Designing a nanobody against the bacterial toxin CcdB

Target, CcdB: MARYDVFRNAAPRGGRDTPFLLDVQADLLSSLCTRVVVPLRLASGIPRPARTLQPCFTVGGVDVVMDTPAIVGAPVGALGERVGSLAPDGAVILAAIDLLLTGA

Starting nanobody, numbered sequentially along the chain: QVQLVESGGGLVQPGGSLRLSCAASGFTFSDRAMSWVRQAPGEGFEWVSSILSDGATYDGDSAKGRFTTSRDDAKNTLYLQMSNLQPEDTGVYYCATPTTGSYGSGYSSWGQGTQVTVSS

A model of the two together, with the target as the first chain:
Amino acid sequence: MARYDVFRNAAPRGGRDTPFLLDVQADLLSSLCTRVVVPLRLASGIPRPARTLQPCFTVGGVDVVMDTPAIVGAPVGALGERVGSLAPDGAVILAAIDLLLTGA
Amino acid sequence: QVQLVESGGGLVQPGGSLRLSCAASGFTFSDRAMSWVRQAPGEGFEWVSSILSDGATYDGDSAKGRFTTSRDDAKNTLYLQMSNLQPEDTGVYYCATPTTGSYGSGYSSWGQGTQVTVSS
Repeated sequence: MARYDVFRNAAPRGGRDTPFLLDVQADLLSSLCTRVVVPLRLASGIPRPARTLQPCFTVGGVDVVMDTPAIVGAPVGALGERVGSLAPDGAVILAAIDLLLTGA
Repeated sequence: QVQLVESGGGLVQPGGSLRLSCAASGFTFSDRAMSWVRQAPGEGFEWVSSILSDGATYDGDSAKGRFTTSRDDAKNTLYLQMSNLQPEDTGVYYCATPTTGSYGSGYSSWGQGTQVTVSS
């Protein structure tokens, strides 16, 4: 697994409204039993996403919003199948996280 | 080469049902998400539904409660079961391979489409 990989949300009740988890953890830290992830929520669940903080993506034909304020450490067992990567969008993703953490 | 061939369209009366099929070849079907997309006459494309490689489905507002998307990975076939069809469901229905990326990312491959016409 690599930073910016997108996984199915394997948590028992998480997959319906939060279909994916975005891995934002540095690859150097891959031995931990958890990953820092940001939920990718269905766009219908966040109809007015905050500019910059909650960027929008499409994953496997599903429109989602990166819910940056819900950033969390998830156990590796909650990460389902890898369904793709948002590495080309890394700058947008980091900008959202930077805004959350530093206000810049 | 990726090939997607839709079939099963036709003329139905309002309230009727149709089952669309999409035969896929040229890629590992079981590893890919698939989508149904439709286009009404004179309008843009509308996302109908997507199904992920694990079988999970996500429906657009127009499809909720009426359409069921499924896949048979052994036959490389995507299905759309449509019920309670209405005139506003009229259009050409495509199966397509979605991309992942920025919002509004499109589809890497499309079928030729199958016509669905709902009229009394």

All structures and binding effects described here are predicted by computation, not measured in a laboratory.

1. Q: In the binder's CDR2, Ser50 rests on target Gly61 and hydrogen-bonds to its backbone, while Ser53 hydrogen-bonds to target Glu81. After S50R/S53G, is the binder predicted to bind more or less avidly?
A: Much less avidly, it seems, and no reliable pose emerges. Arginine may be too large to sit against Gly61, and glycine has no hydroxyl to offer Glu81, but the two effects cannot be separated. The starting sequence remains the working design.

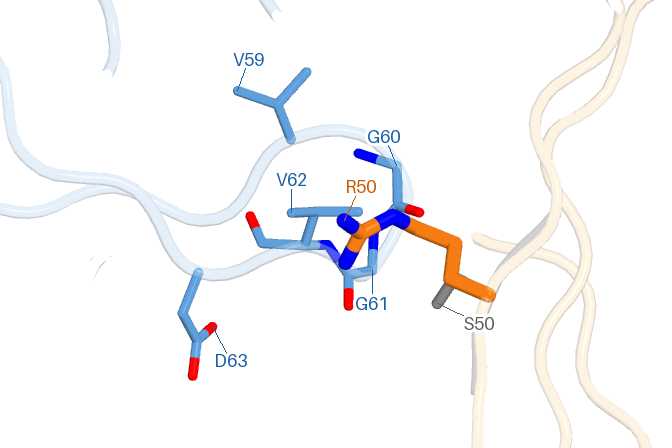
S50R overlaid on the earlier pose near target Val59 to Asp63, with the old side chain gray, the new one orange and target residues blue. Each close-up shows one of several predicted models, with close polar atoms joined by dashes; some don't hold up in repeat predictions, and the text doesn't count them.

2. Q: Binder Ser53 hydrogen-bonds to target Glu81, and Thr100 in CDR3 lies against target Val59 and hydrogen-bonds to the Gly60 backbone. State how S53T/T100N alters the predicted interaction.
A: The modelled interaction is enhanced. Thr53 and Asn100 keep the same contacts, while binder Tyr103 trades a backbone hydrogen bond with target Cys56 for a bond to the Val64 backbone. These contacts do not clearly explain the gain, and neither substitution can take the credit alone. Both enter the working design.

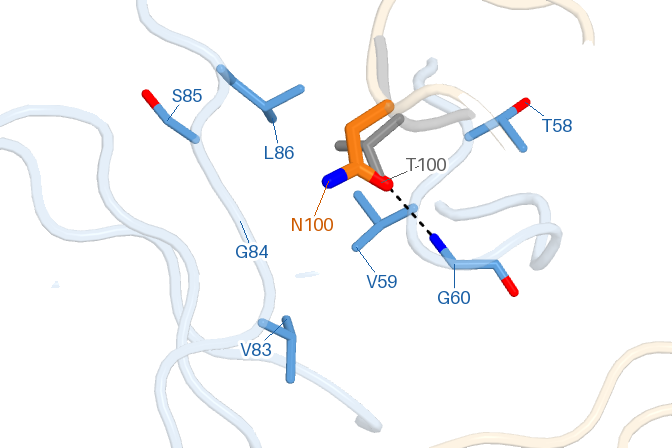
T100N beside target Thr58 to Gly60 and Val83 to Leu86.

3. Q: The binder's CDR3 residues Thr99 and Gly104 only graze target Thr58. Is T99H/G104L likely to strengthen binding?
A: No, it is predicted to weaken it greatly, leaving no dependable pose. Either larger side chain could crowd the loop, or CDR3 may need the flexibility of glycine at 104. Light contact does not guarantee room to grow. The working design keeps both residues.

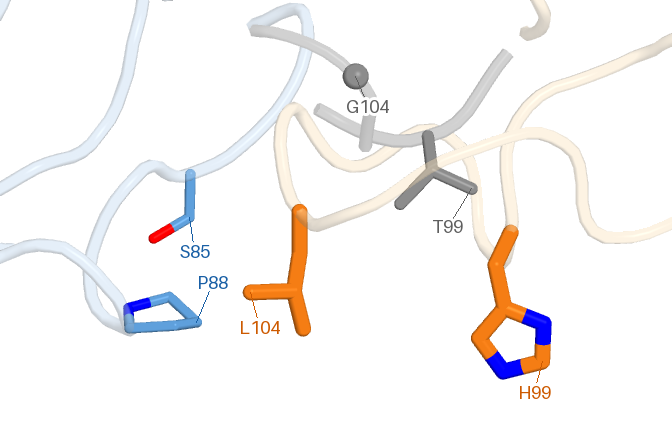
T99H/G104L overlaid on the earlier pose, with target Ser85 and Pro88.

4. Q: Binder Tyr58, in CDR2, lies against target Arg16, Leu42 and Val62. What is the predicted binding outcome of Y58L?
A: A large reduction, with the complex no longer modelled convincingly. Leucine is hydrophobic but shorter, and probably cannot span this patch as the flat ring and hydroxyl of tyrosine do. Tyr58 stays.

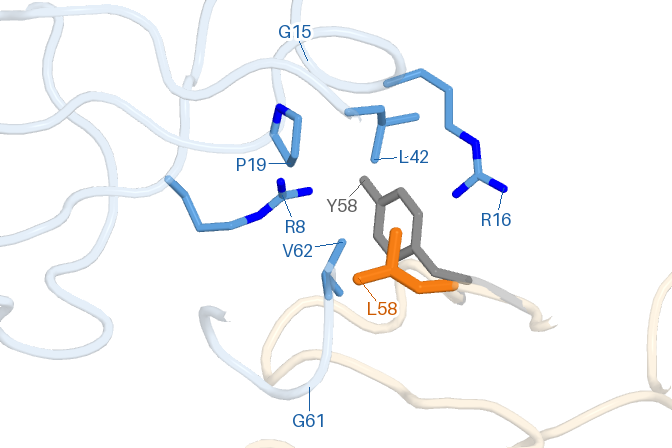
Y58L overlaid on the earlier pose among target Arg8, Arg16, Pro19, Leu42 and Val62.

5. Q: Binder Leu52, in CDR2, nestles against target Arg8, Phe20 and Gly60, while Asn100 touches Val59 and bonds to the Gly60 backbone. After L52D/N100Q, is the binder expected to bind more or less avidly?
A: Far less avidly, the prediction suggests, and its placement becomes uncertain. Despite the nearby Arg8, aspartate would put a charge against Phe20 where a nonpolar side chain was, and the longer glutamine may overshoot Gly60. Either could be responsible, and neither is kept.

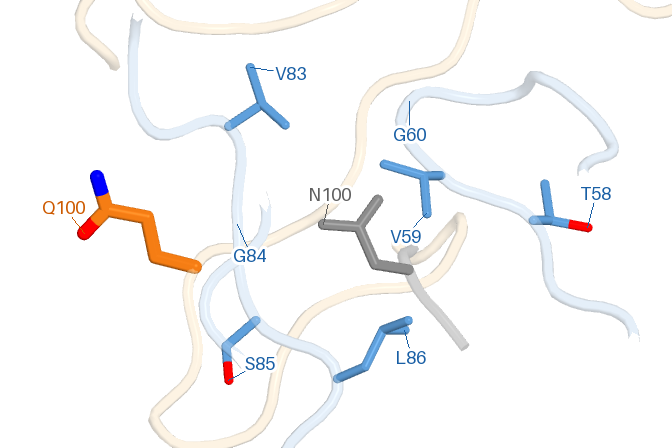
N100Q overlaid on the earlier pose beside target Thr58 to Gly60 and Val83 to Leu86.

6. Q: Binder Ser50 touches target Gly61 and hydrogen-bonds to its backbone. State how S50P alters the predicted interaction.
A: The modelled interaction is sharply diminished, with no trustworthy pose. Proline is compact, but it lacks the hydroxyl and may distort the binder's backbone. The working design retains Ser50.

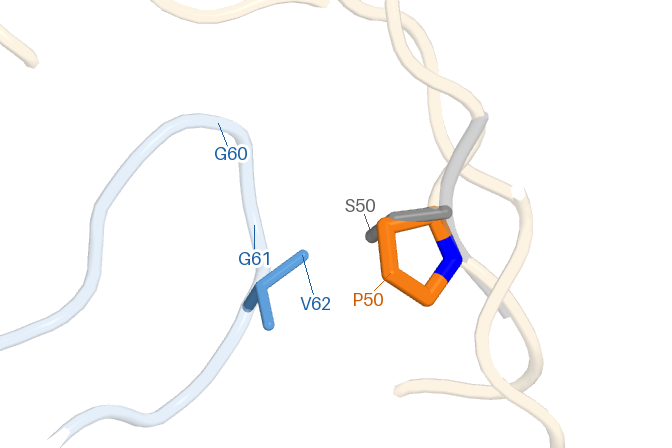
S50P overlaid on the earlier pose next to target Gly60, Gly61 and Val62.

7. Q: Binder Ser102, in CDR3, hydrogen-bonds to Asp89 in a target loop. Is S102R likely to strengthen binding?
A: Yes, the prediction favors it. Arg102 forms a salt bridge with Asp89 and lies against target Phe57 and Val92, although binder Tyr103 loses its bond to the Val64 backbone. Arginine probably suits the site because its long stem covers nonpolar surface while its tip meets the acid. S102R joins the working design.

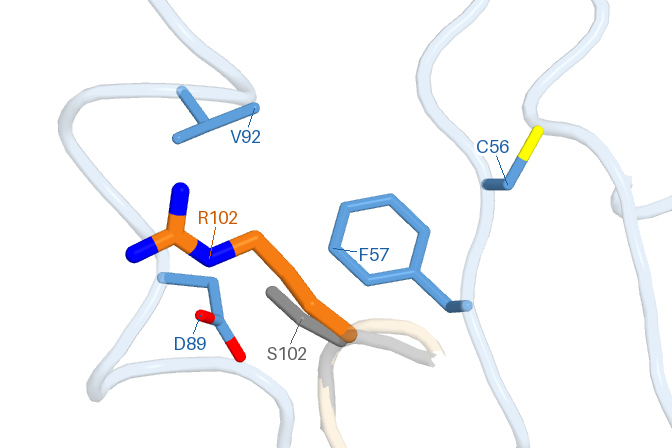
S102R with target Cys56, Phe57, Asp89 and Val92.

8. Q: Binder Asp54, in CDR2, forms a salt bridge with Arg8 on a target strand. What is the predicted binding outcome of D54Q?
A: A steep reduction, and no credible pose. Glutamine is both neutral and longer, so lost charge pairing or a poor fit could account for it. Asp54 stays.

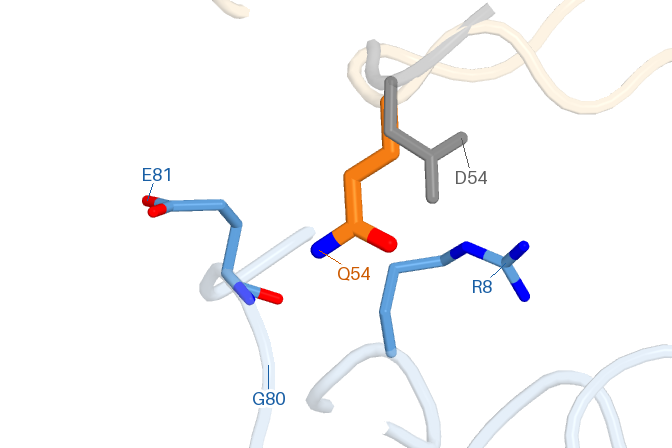
D54Q overlaid on the earlier pose near target Arg8, Gly80 and Glu81.

9. Q: Binder Ala33, in CDR1, sits against target Gly60. After A33G, is the binder predicted to bind more or less avidly?
A: Much less avidly, it seems, and it settles into no convincing position. The alanine methyl probably fills a small space against Gly60, and glycine may also loosen CDR1. The working design keeps Ala33.

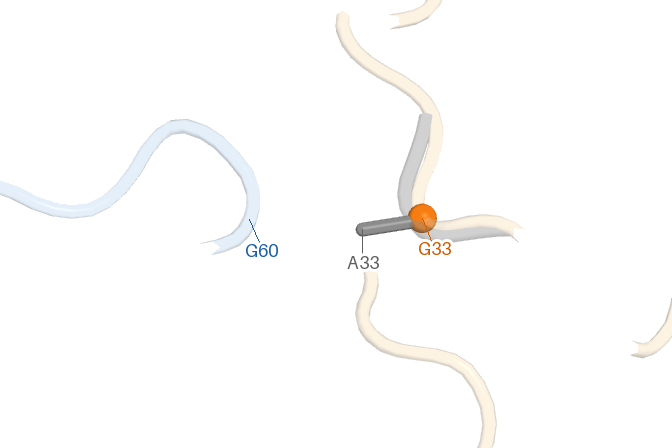
A33G overlaid on the earlier pose beside target Gly60.

10. Q: The carboxylate of binder Asp54 pairs with target Arg8. State how D54N alters the predicted interaction.
A: The modelled interaction is greatly diminished, again without a reliable pose. Asparagine is nearly the same size as aspartate, so together with D54Q this points to the negative charge as the feature that matters. Asp54 is retained.

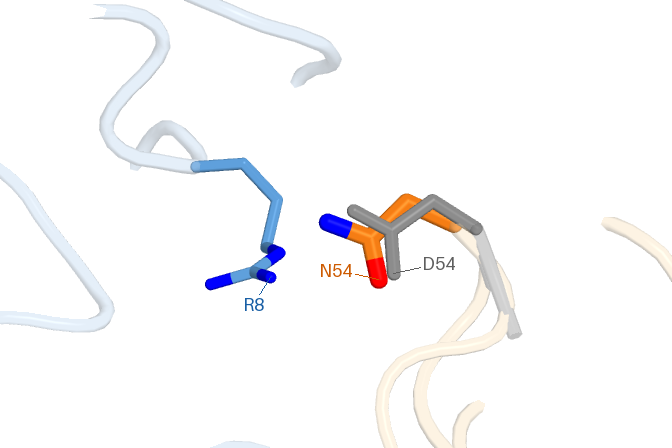
D54N overlaid on the earlier pose facing target Arg8.

11. Q: Binder Tyr103, in CDR3, lies across target Cys56, Phe57 and Asp63. Is Y103R likely to strengthen binding?
A: Yes, likely, according to the prediction. Arg103 touches the same residues, adds a salt bridge with Asp63 and restores the backbone hydrogen bond to Cys56. It appears to preserve the packing of tyrosine while complementing a charge that tyrosine could not. Y103R is carried into the working design.

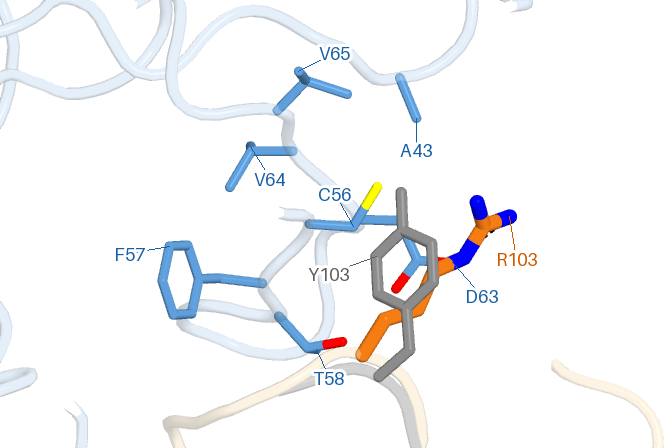
Y103R among target Ala43, Cys56 to Thr58 and Asp63 to Val65.

12. Q: The methyl group of binder Ala33 meets target Gly60. What is the predicted binding outcome of A33N?
A: A large reduction. Asn33 still touches Gly60, and binder Tyr58 even gains a hydrogen bond to target Arg8, so the contacts do not explain the loss. Taken with A33G, it suggests that the spot suits a small nonpolar side chain. Ala33 stays.

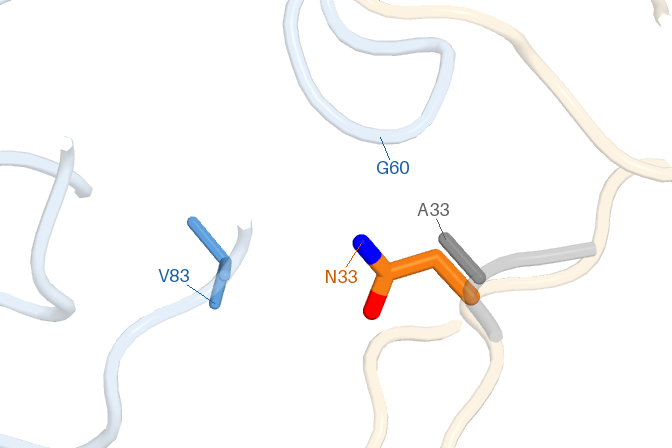
A33N with target Gly60 and Val83.

13. Q: Binder Gly101, in CDR3, makes a backbone-to-backbone hydrogen bond with Thr58 on a target strand. After G101F, is the binder expected to bind more or less avidly?
A: Far less avidly in the prediction, which yields no dependable pose. Glycine probably lets the two backbones draw close, and a bulky ring may hold them apart. The working design is unchanged.

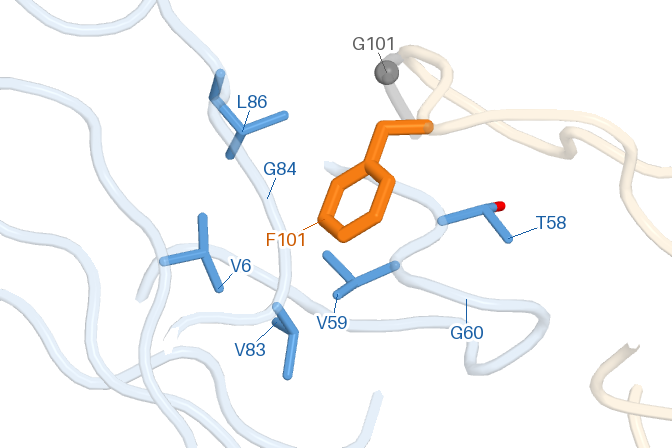
G101F near target Val6, Thr58 to Gly60, Val83, Gly84 and Leu86.

14. Q: Binder Ala33 touches target Gly60, and Pro98 in CDR3 rests on both Gly60 and Gly61. State how A33G/P98A alters the predicted interaction.
A: The modelled interaction is severely diminished, and the pose is uncertain. Both substitutions trim the surface that meets the target's glycine loop. A33G already causes a large predicted loss alone, so the effect of P98A is unknown. Neither is adopted.

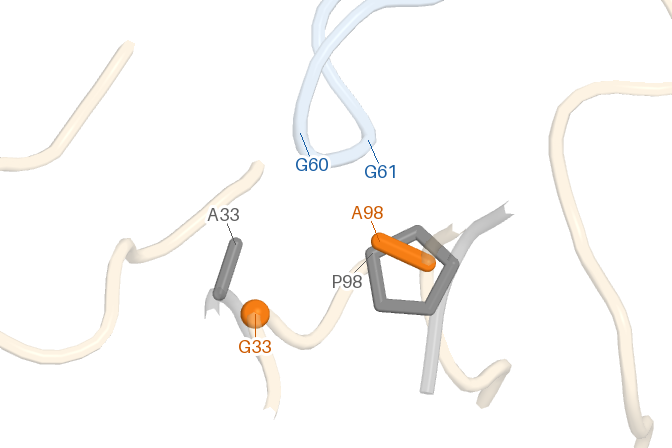
A33G/P98A beside target Gly60 and Gly61.

15. Q: Binder Ser50 lies against target Gly61, with a hydrogen bond to its backbone. Is S50F likely to strengthen binding?
A: No, it is predicted to weaken it considerably, with no credible pose. Phenylalanine cannot make the side-chain hydrogen bond and is probably too bulky for such a close approach. Ser50 stays.

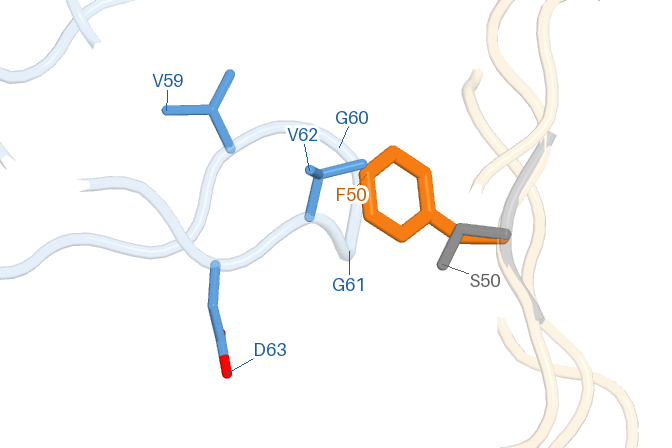
S50F overlaid on the earlier pose near target Val59 to Asp63.

16. Q: The short side chain of binder Ser50 both touches and hydrogen-bonds to target Gly61. What is the predicted binding outcome of S50G?
A: A large reduction. Gly50 only brushes Gly61 and Val62. Binder Ser35 picks up a bond to the Gly61 backbone and Trp47 meets target Val62 and Asp63, but Thr53 loses its bond to Glu81. Smallness alone does not seem enough: every replacement tried at 50 removes the hydroxyl, which is probably important. Ser50 is kept.

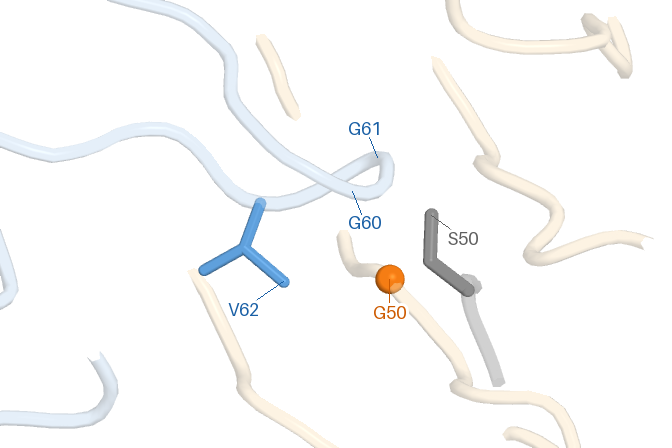
S50G next to target Gly60, Gly61 and Val62.

The best design overall carries S53T/T100N/S102R/Y103R. It is predicted to bind far better than the starting nanobody, and its interface is modelled with confidence.

Final sequence: QVQLVESGGGLVQPGGSLRLSCAASGFTFSDRAMSWVRQAPGEGFEWVSSILTDGATYDGDSAKGRFTTSRDDAKNTLYLQMSNLQPEDTGVYYCATPTNGRRGSGYSSWGQGTQVTVSS

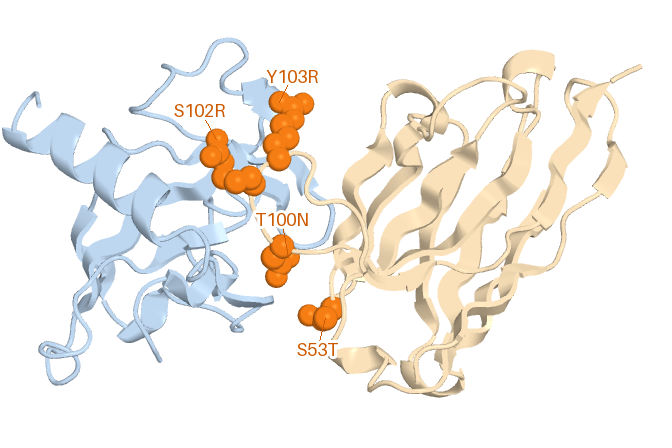
The final complex, with the target pale blue, the binder pale orange and the side chains that differ from the start as orange spheres.

Against CcdB, the predictions favor a close fit around the target's Gly60–Gly61 loop. Binder Ala33 and Pro98 pack against it, while Trp47, Ser50 and Asn100 hydrogen-bond to its backbone. Position 33 appears to need a methyl group, position 50 a small hydroxyl side chain, and position 101 a glycine whose backbone can pair with target Thr58.

Around that center, they favor matched charges and broad packing. In CDR2, Asp54 pairs with target Arg8, Thr53 bonds to Glu81, Leu52 covers Phe20, and the Tyr58 ring lies on Pro19, Leu42 and Val62. In CDR3, long basic side chains suit positions 102 and 103. Both arginines touch target Phe57, with Arg103 bridging to Asp63 and Arg102 lying against Val92 and Asp89, though its salt bridge is absent from the final model.

The predictions disfavor neutralizing Asp54, swapping Tyr58 for leucine, adding bulk at 101, and either enlarging or shrinking the side chains at 33 and 50. They also warn against T99H/G104L and L52D/N100Q, although these are tested only as pairs.